The starting design is a 66-residue minibinder that lays two helices against a nitroreductase from Mycobacteriales.

Target sequence: MMGMRYPDRAADAGAWLLENSHRALLTLSGGRFPKNLLGMKTVELHTVGRKSGKQYTTLLTTPIHDASRVVLVASKGGSSKDPDWFRNAVATPDITVVVDGEPVPMRARVATDDEHAELWPQAVKVYKSYADYQANTDRKIPILICERR

Starting binder sequence: NKEEKKEKVIDQIIALMLSKILLSIADEVLIASGGSEDGKYFYIFIKNLHKDVQETLKKEIKEYLQ

Backbone model:
């Protein structure tokens, strides 16, 4: 990665492009999105926009999960700002995570420094590019812990 | 089990197709932007993502064949 900072317009354009490519892929695949991506389970995160009040759906991967918990890394490829889904989930932490097609009501919280220190090496072990993303930004990439409620 | 490993391979083939399409789009956006910093970041991010998808597919094929 180049380790550069970039403006919000670039992040918004990237998100728009990814969202539109996701719609195209769902159409081509007959409505089935991959259950696994990059060696990690895929999930759908449903959040409420902190300014708009609208519901948003974001496709994410989880490096760490079990029956009661889904852990998400707000890396956004090493962006200088937190992704909107993260900021929305912090503002309205009663969220829904769709796991294996099943919507699960969960409550989101930001990992504490101690929890981050435990979880970050595990996430990097699952997907090494998280370390590259961290190297490209001065922001400490936050970890969101989503627990079944 | 063998069926689970097969599903992971199929998922990664689909992911490979998507990442290649995204890389083509990122390349065209970079050119259209005149090599802007925003375009460079997006291109590099998508290129690294595509590389990660390729490496994951190779790994999962090896696991399936074992």

On the binder's first helix, Asp11 and Gln12 hydrogen-bond to the backbone of the target loop running from Lys35 to Leu38, while binder Ile14 and Leu18 rest on target Leu25. The second helix sets Tyr41, Phe42 and Phe45 against target Tyr6, Leu17 and Gly77, respectively, and its Asp52 hydrogen-bonds to target Tyr127 and Ser129.

All structures and binding changes here come from a model's assessment of each interface, not from measurement. Each variant is compared with its parent, the best design up to that point.

## Ile44Phe + Phe45Glu

Binder Ile44 touches target Met2, and binder Phe45 lies against target Gly77 and Tyr133. With both replaced, predicted affinity decreases. The model cannot place this variant reliably; burying a carboxylate where a ring sat may be costly, though neither substitution is isolated.

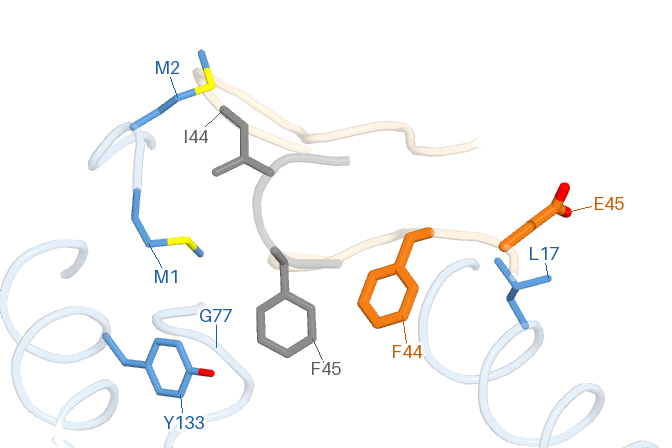
Ile44Phe + Phe45Glu laid onto the parent's pose, with old side chains gray, new ones orange and target residues, including Met2, Gly77 and Tyr133, blue. Only one of the repeated predictions is pictured each time, with dashes for its possible hydrogen bonds; the text goes by what most predictions agree on, which may be fewer bonds.

## Glu60Tyr

Binder Glu60 only grazes target Gly39. Predicted binding is weaker with tyrosine. The binder's position becomes uncertain, which so marginal a contact does not explain.

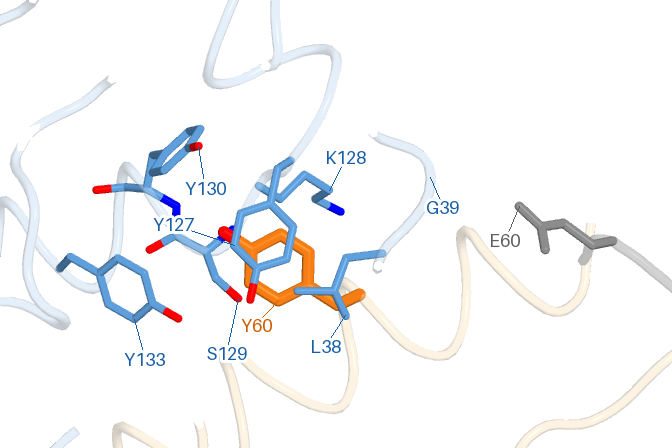
Glu60Tyr on the parent's pose, near target Leu38, Gly39 and Tyr127.

## Leu22Gln + Leu49His

Binder Leu22 has no steady partner, whereas Leu49 leans on target Leu38. Computed binding goes down, and no dependable pose emerges. Histidine may replace the leucine-to-leucine packing poorly.

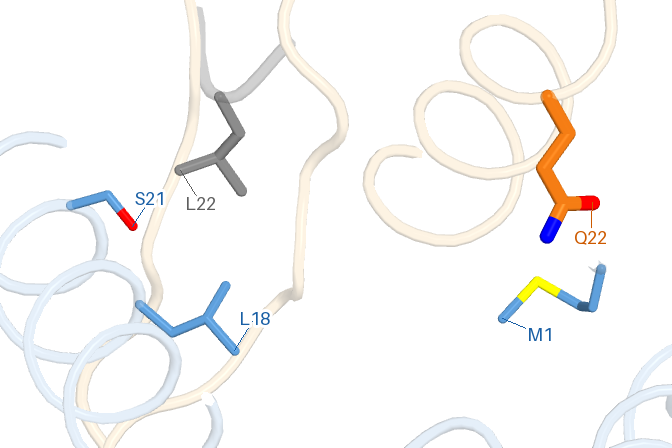
Leu22Gln on the parent's pose, with target Met1, Leu18 and Ser21.

## Glu7Arg

Binder Glu7 brushes target Lys35. Reversing its charge is predicted to be damaging. The resulting geometry is unclear, but repulsion between arginine and lysine is plausible.

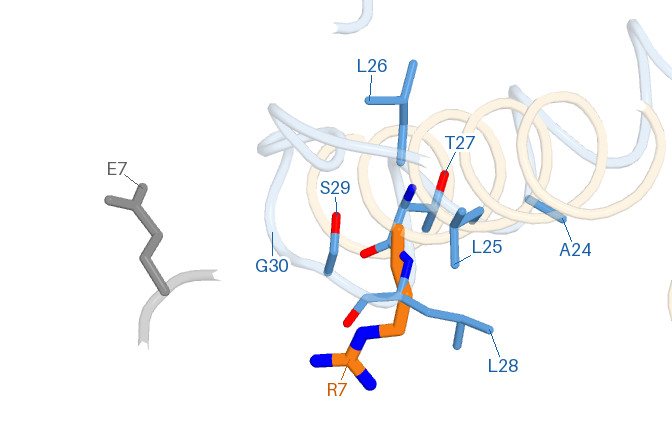
Glu7Arg on the parent's pose, with target Ala24 through Gly30.

## Ser24Ala + Leu49Tyr + Glu60Tyr

Binder Ser24 makes no lasting contact, while Leu49 meets target Leu38 and binder Glu60 skims target Gly39. Predicted affinity increases, and all three substitutions are carried forward.

The pose shifts. Binder Tyr49 fits against target Leu18, His22 and Leu38, hydrogen-bonding to the histidine, and binder Tyr60 bonds to the backbone of target Gly39. Since Glu60Tyr alone is unfavorable, the longer reach and hydroxyl of Tyr49 offer a likely, though unisolated, explanation.

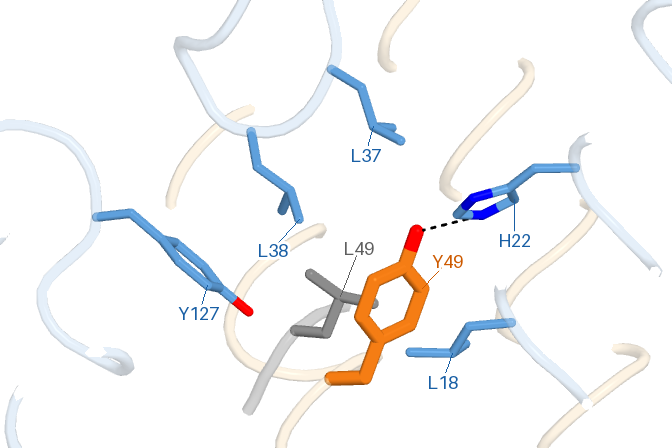
Leu49Tyr among target Leu18, His22 and Leu38.

## Leu18Pro + Tyr60Phe

In the new parent, binder Leu18 sits on target Ser21 and His22, and binder Tyr60 bonds to target Gly39. Computed binding falls sharply, leaving no trustworthy pose. Proline probably distorts the first helix, and phenylalanine lacks the hydrogen-bonding hydroxyl.

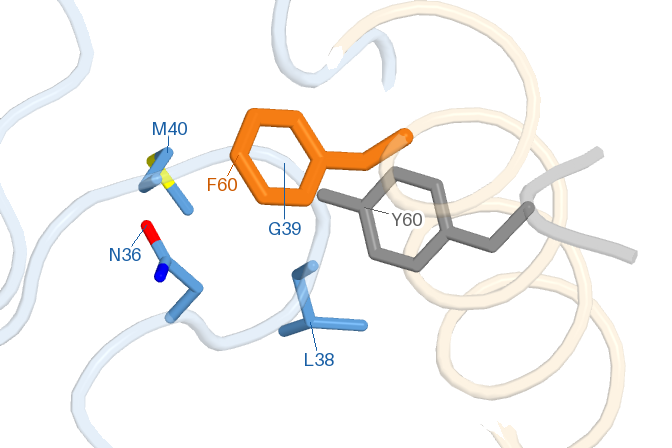
Tyr60Phe on the parent's pose, near target Asn36, Leu38 and Gly39.

## Asp11Thr + Phe45His + Asp52Gly

Binder Asp11 bonds to the target backbone at Lys35 and Asn36, and binder Asp52 to target Tyr127 and Ser129. Binder Phe45 now covers target Tyr6, Ala11, Gly14 and Gly77. Predicted binding is far weaker. The model finds no convincing arrangement, perhaps because three separate anchors change at once.

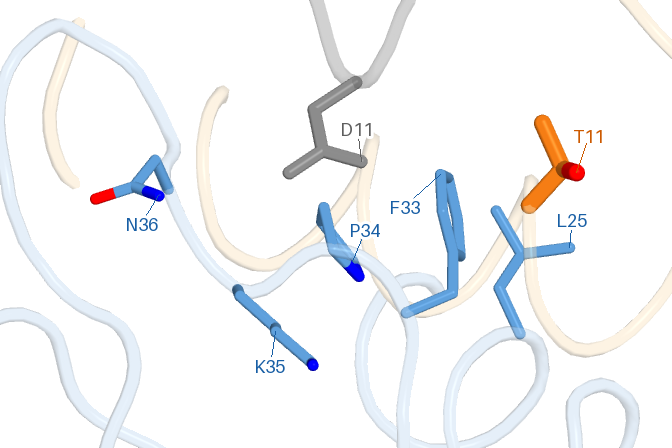
Asp11Thr on the parent's pose, beside target Phe33 through Asn36.

## Phe42Tyr + Glu55Trp

Binder Phe42 lies over target Ala13, Gly14 and Leu17, and binder Glu55 forms a salt bridge with target Lys128. The pair is predicted to be severely damaging, and placement becomes unreliable. Tryptophan cannot keep the salt bridge, and a hydroxyl may suit the nonpolar patch poorly.

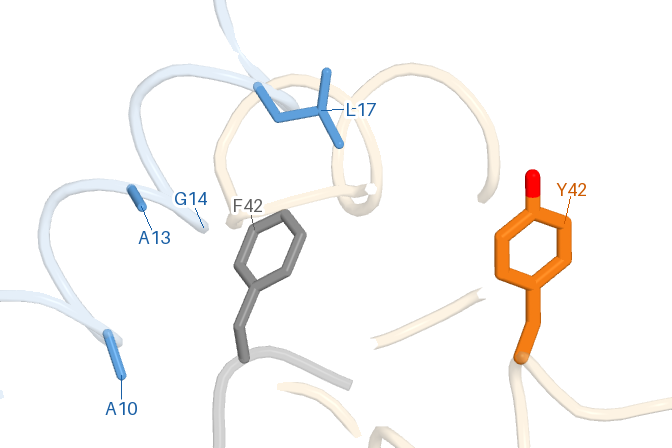
Phe42Tyr on the parent's pose, with target Ala13, Gly14 and Leu17.

## Tyr41Glu

Binder Tyr41 nestles against target Met4, Tyr6 and Pro7. Predicted affinity decreases greatly with glutamate. No pose is well supported, suggesting that this N-terminal stretch needs a broad packing surface that a carboxylate cannot supply.

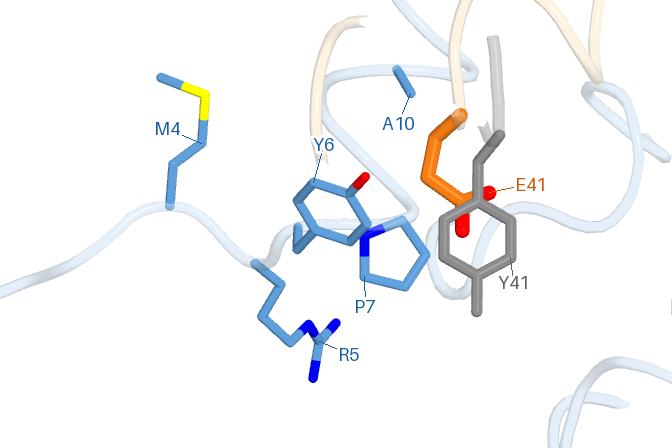
Tyr41Glu beside target Met4, Tyr6 and Pro7.

## Ile46Val

Binder Ile46 lightly contacts target Gly14, Leu17 and Leu18. Removing one carbon sends computed binding steeply down and leaves the complex ill defined. Such faint contacts hardly explain the size of the loss, though isoleucine may also brace neighboring side chains.

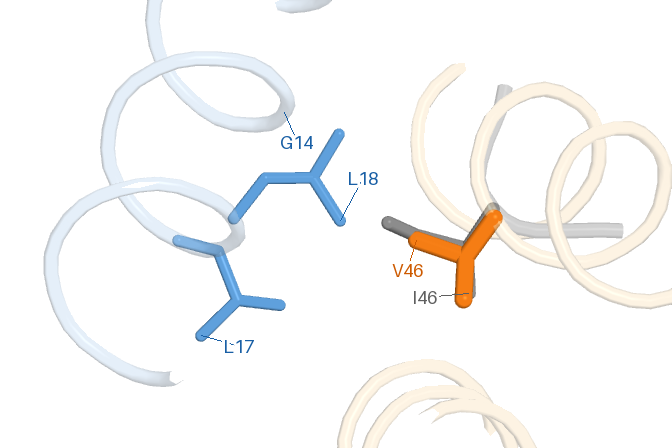
Ile46Val facing target Gly14, Leu17 and Leu18.

## Leu18Tyr + Leu22Val + Asp52His

Binder Leu18 and Leu22 together cover target Leu17, Ser21 and His22, while binder Asp52 bonds to target Tyr127 and Ser129. Predicted binding is much weaker, with no settled pose. Altered helix packing and loss of the carboxylate could both contribute.

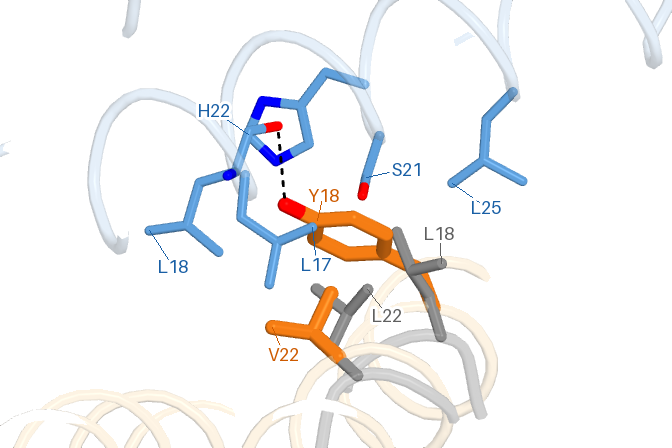
Leu18Tyr + Leu22Val near target Leu17, Ser21 and His22.

## Glu28Ala

Binder Glu28 has no persistent contact with the target. Alanine is predicted to be advantageous and joins the parent. It makes no steady contact either, but binder Ile46 now settles onto target Leu17. The effect seems indirect, perhaps through alanine's preference for helices.

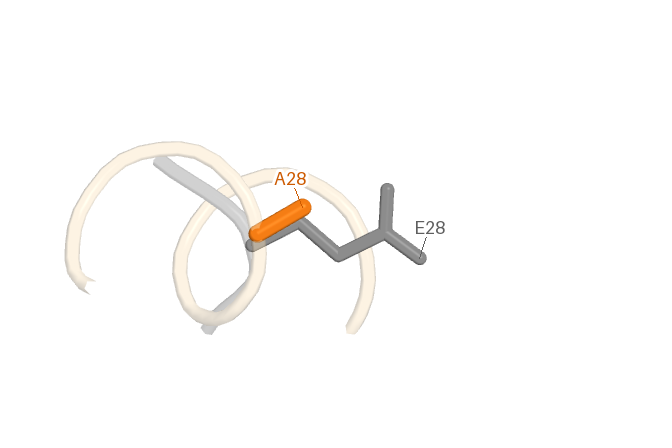
Glu28Ala, with no target residue near enough to draw.

## Ile10Leu + Phe45Tyr

Binder Ile10 lacks a regular partner, and Phe45 contacts target Tyr6, Ala11, Gly14 and Gly77. Predicted affinity decreases. Binder Leu10 just reaches target Phe33 and binder Tyr60 gains a bond to target Asn36, but the new tyrosine loses target Ala11. Its hydroxyl may fit awkwardly among these small residues.

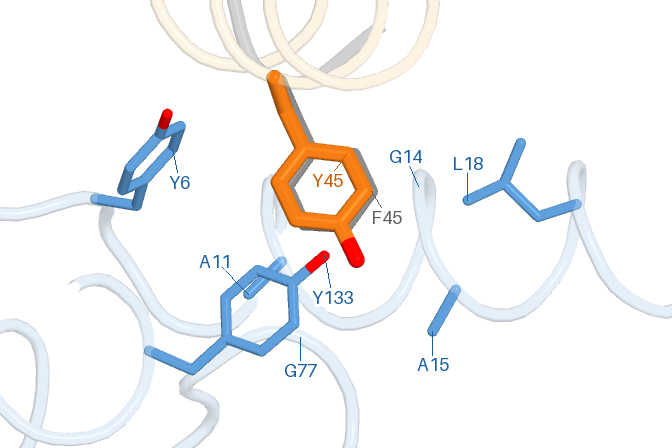
Phe45Tyr among target Tyr6, Ala11, Gly14 and Gly77.

## Leu18Tyr

Binder Leu18, resting on target Ser21 and His22, now changes alone. Computed binding goes down. The tyrosine touches target Ser21 and Leu25, and binder Tyr49 loses its hydrogen bond to target His22. The bulkier ring apparently disturbs a neighbor's interaction.

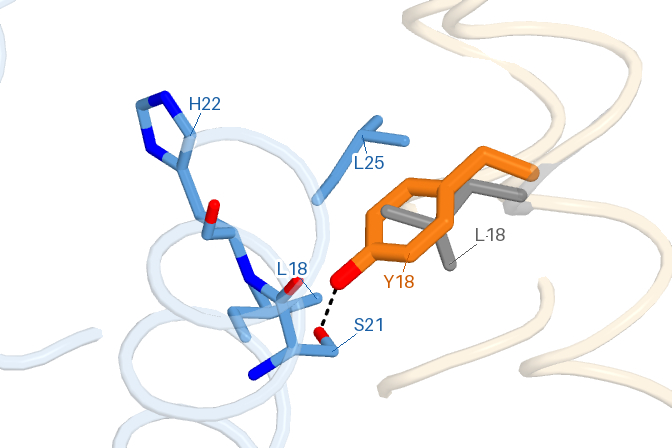
Leu18Tyr with target Ser21, His22 and Leu25.

## Met17Leu + Leu22Gln

Binder Met17 does not consistently touch the target, while Leu22 lies against target Leu17 and Ser21. Predicted binding is stronger, and both substitutions are kept.

Binder Gln22 hydrogen-bonds to target Ser21 and His22, and position 17 still has no steady partner. Binder Leu18, Ile25 and Ile46 gain packing against target Leu25, Leu17 and Leu18, respectively. Glutamine's amide plausibly suits this polar spot; its earlier poor showing may reflect the accompanying Leu49His or the older pose.

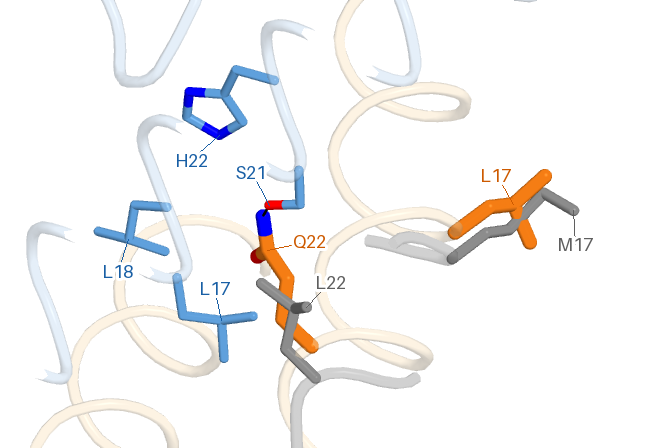
Met17Leu + Leu22Gln with target Leu17, Leu18, Ser21 and His22.

## Tyr43Phe + Lys47Leu

Neither Tyr43 nor Lys47 of the binder steadily engages the target. Predicted affinity drops markedly, and the model no longer positions the binder with confidence. Interface contacts do not account for this.

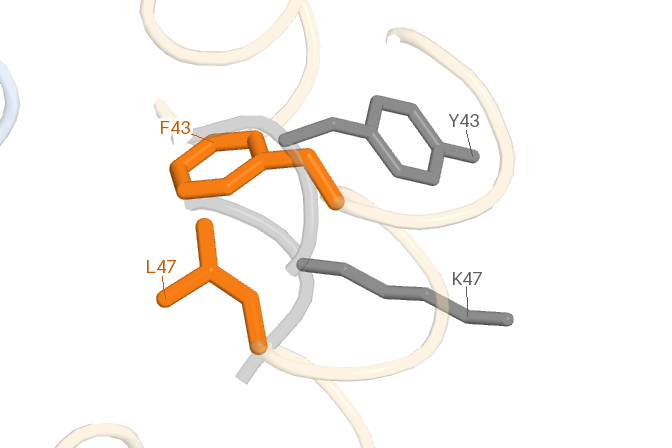
Tyr43Phe + Lys47Leu on the parent's pose, with no target residue in drawing range.

## Leu18Phe + Asp38Lys

Binder Leu18 touches target Ser21, His22 and Leu25, and binder Asp38 forms a salt bridge with target Arg9. The combination is predicted to be highly damaging and yields no credible pose. Lysine probably repels the arginine, and phenylalanine may fit poorly at position 18, as tyrosine seems to.

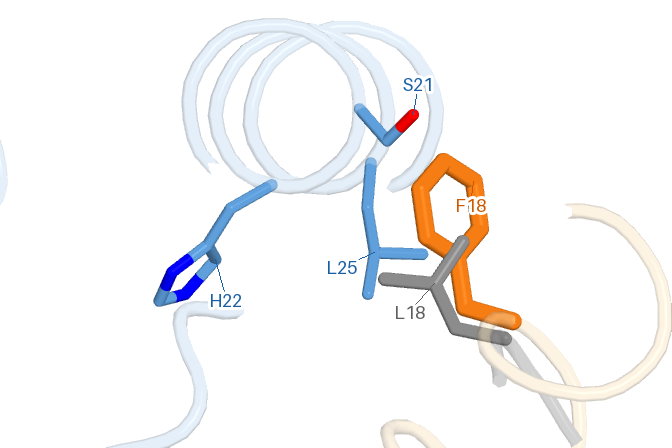
Leu18Phe beside target Ser21, His22 and Leu25.

## Ala32Lys + Lys58Glu

Binder Ala32 and Lys58 both lack stable target contacts. Computed binding goes up, and the pair is retained. Neither new side chain finds a steady partner, so the cause is presumably indirect. Binder Phe45 gains packing with target Tyr133, and binder Asn48 bonds to target Tyr6. Binder Gln22 adds packing against target Ser21 but loses its bond to His22, and binder Leu18 releases target Leu25.

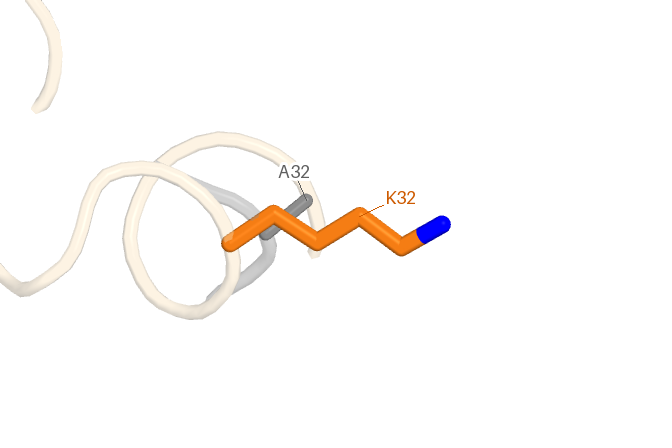
Ala32Lys, with no target residue close enough to show.

## What the target asks of a binder

The best design carries Met17Leu + Leu22Gln + Ser24Ala + Glu28Ala + Ala32Lys + Leu49Tyr + Lys58Glu + Glu60Tyr. Its interface is confidently modelled, and its predicted binding is far stronger than the starting design's.

Final binder sequence: NKEEKKEKVIDQIIALLLSKIQLAIADAVLIKSGGSEDGKYFYIFIKNYHKDVQETLEKYIKEYLQ

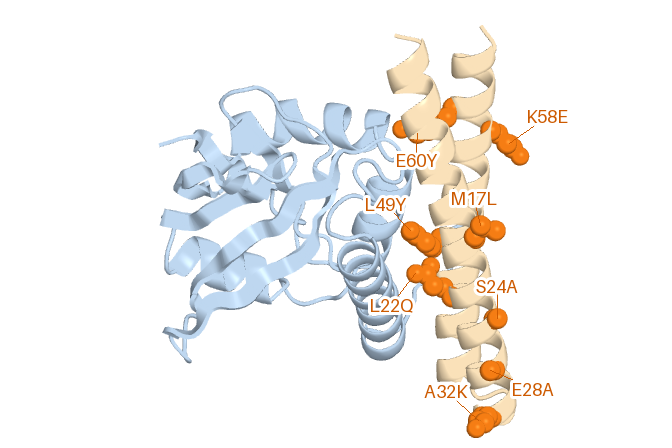
The whole final complex, with the target pale blue, the binder pale orange and side chains that differ from the start as orange spheres.

The predictions favor an aromatic and nonpolar face on the binder's second helix: Tyr41 against the target's N-terminal stretch, with Phe42, Phe45 and Ile46 around target Gly14 and Leu17. Near target Ser21 and His22, they favor side chains that both pack and hydrogen-bond, binder Tyr49 and Gln22, beside a leucine at binder position 18. Polar anchors surround this core: binder Asp11, Gln12 and Tyr60 on the target's loop backbone, and binder Asp38, Asp52 and Glu55 facing target Arg9 and Tyr127 through Ser129.

The predictions disfavor a ring at binder position 18, arginine at 7, glutamate at 41 and valine at 46. Variants replacing Phe42, Phe45 or the acidic anchors also fare worse, although each carries several substitutions. Positions outside the interface move computed binding in both directions, so they should not be assumed free to change.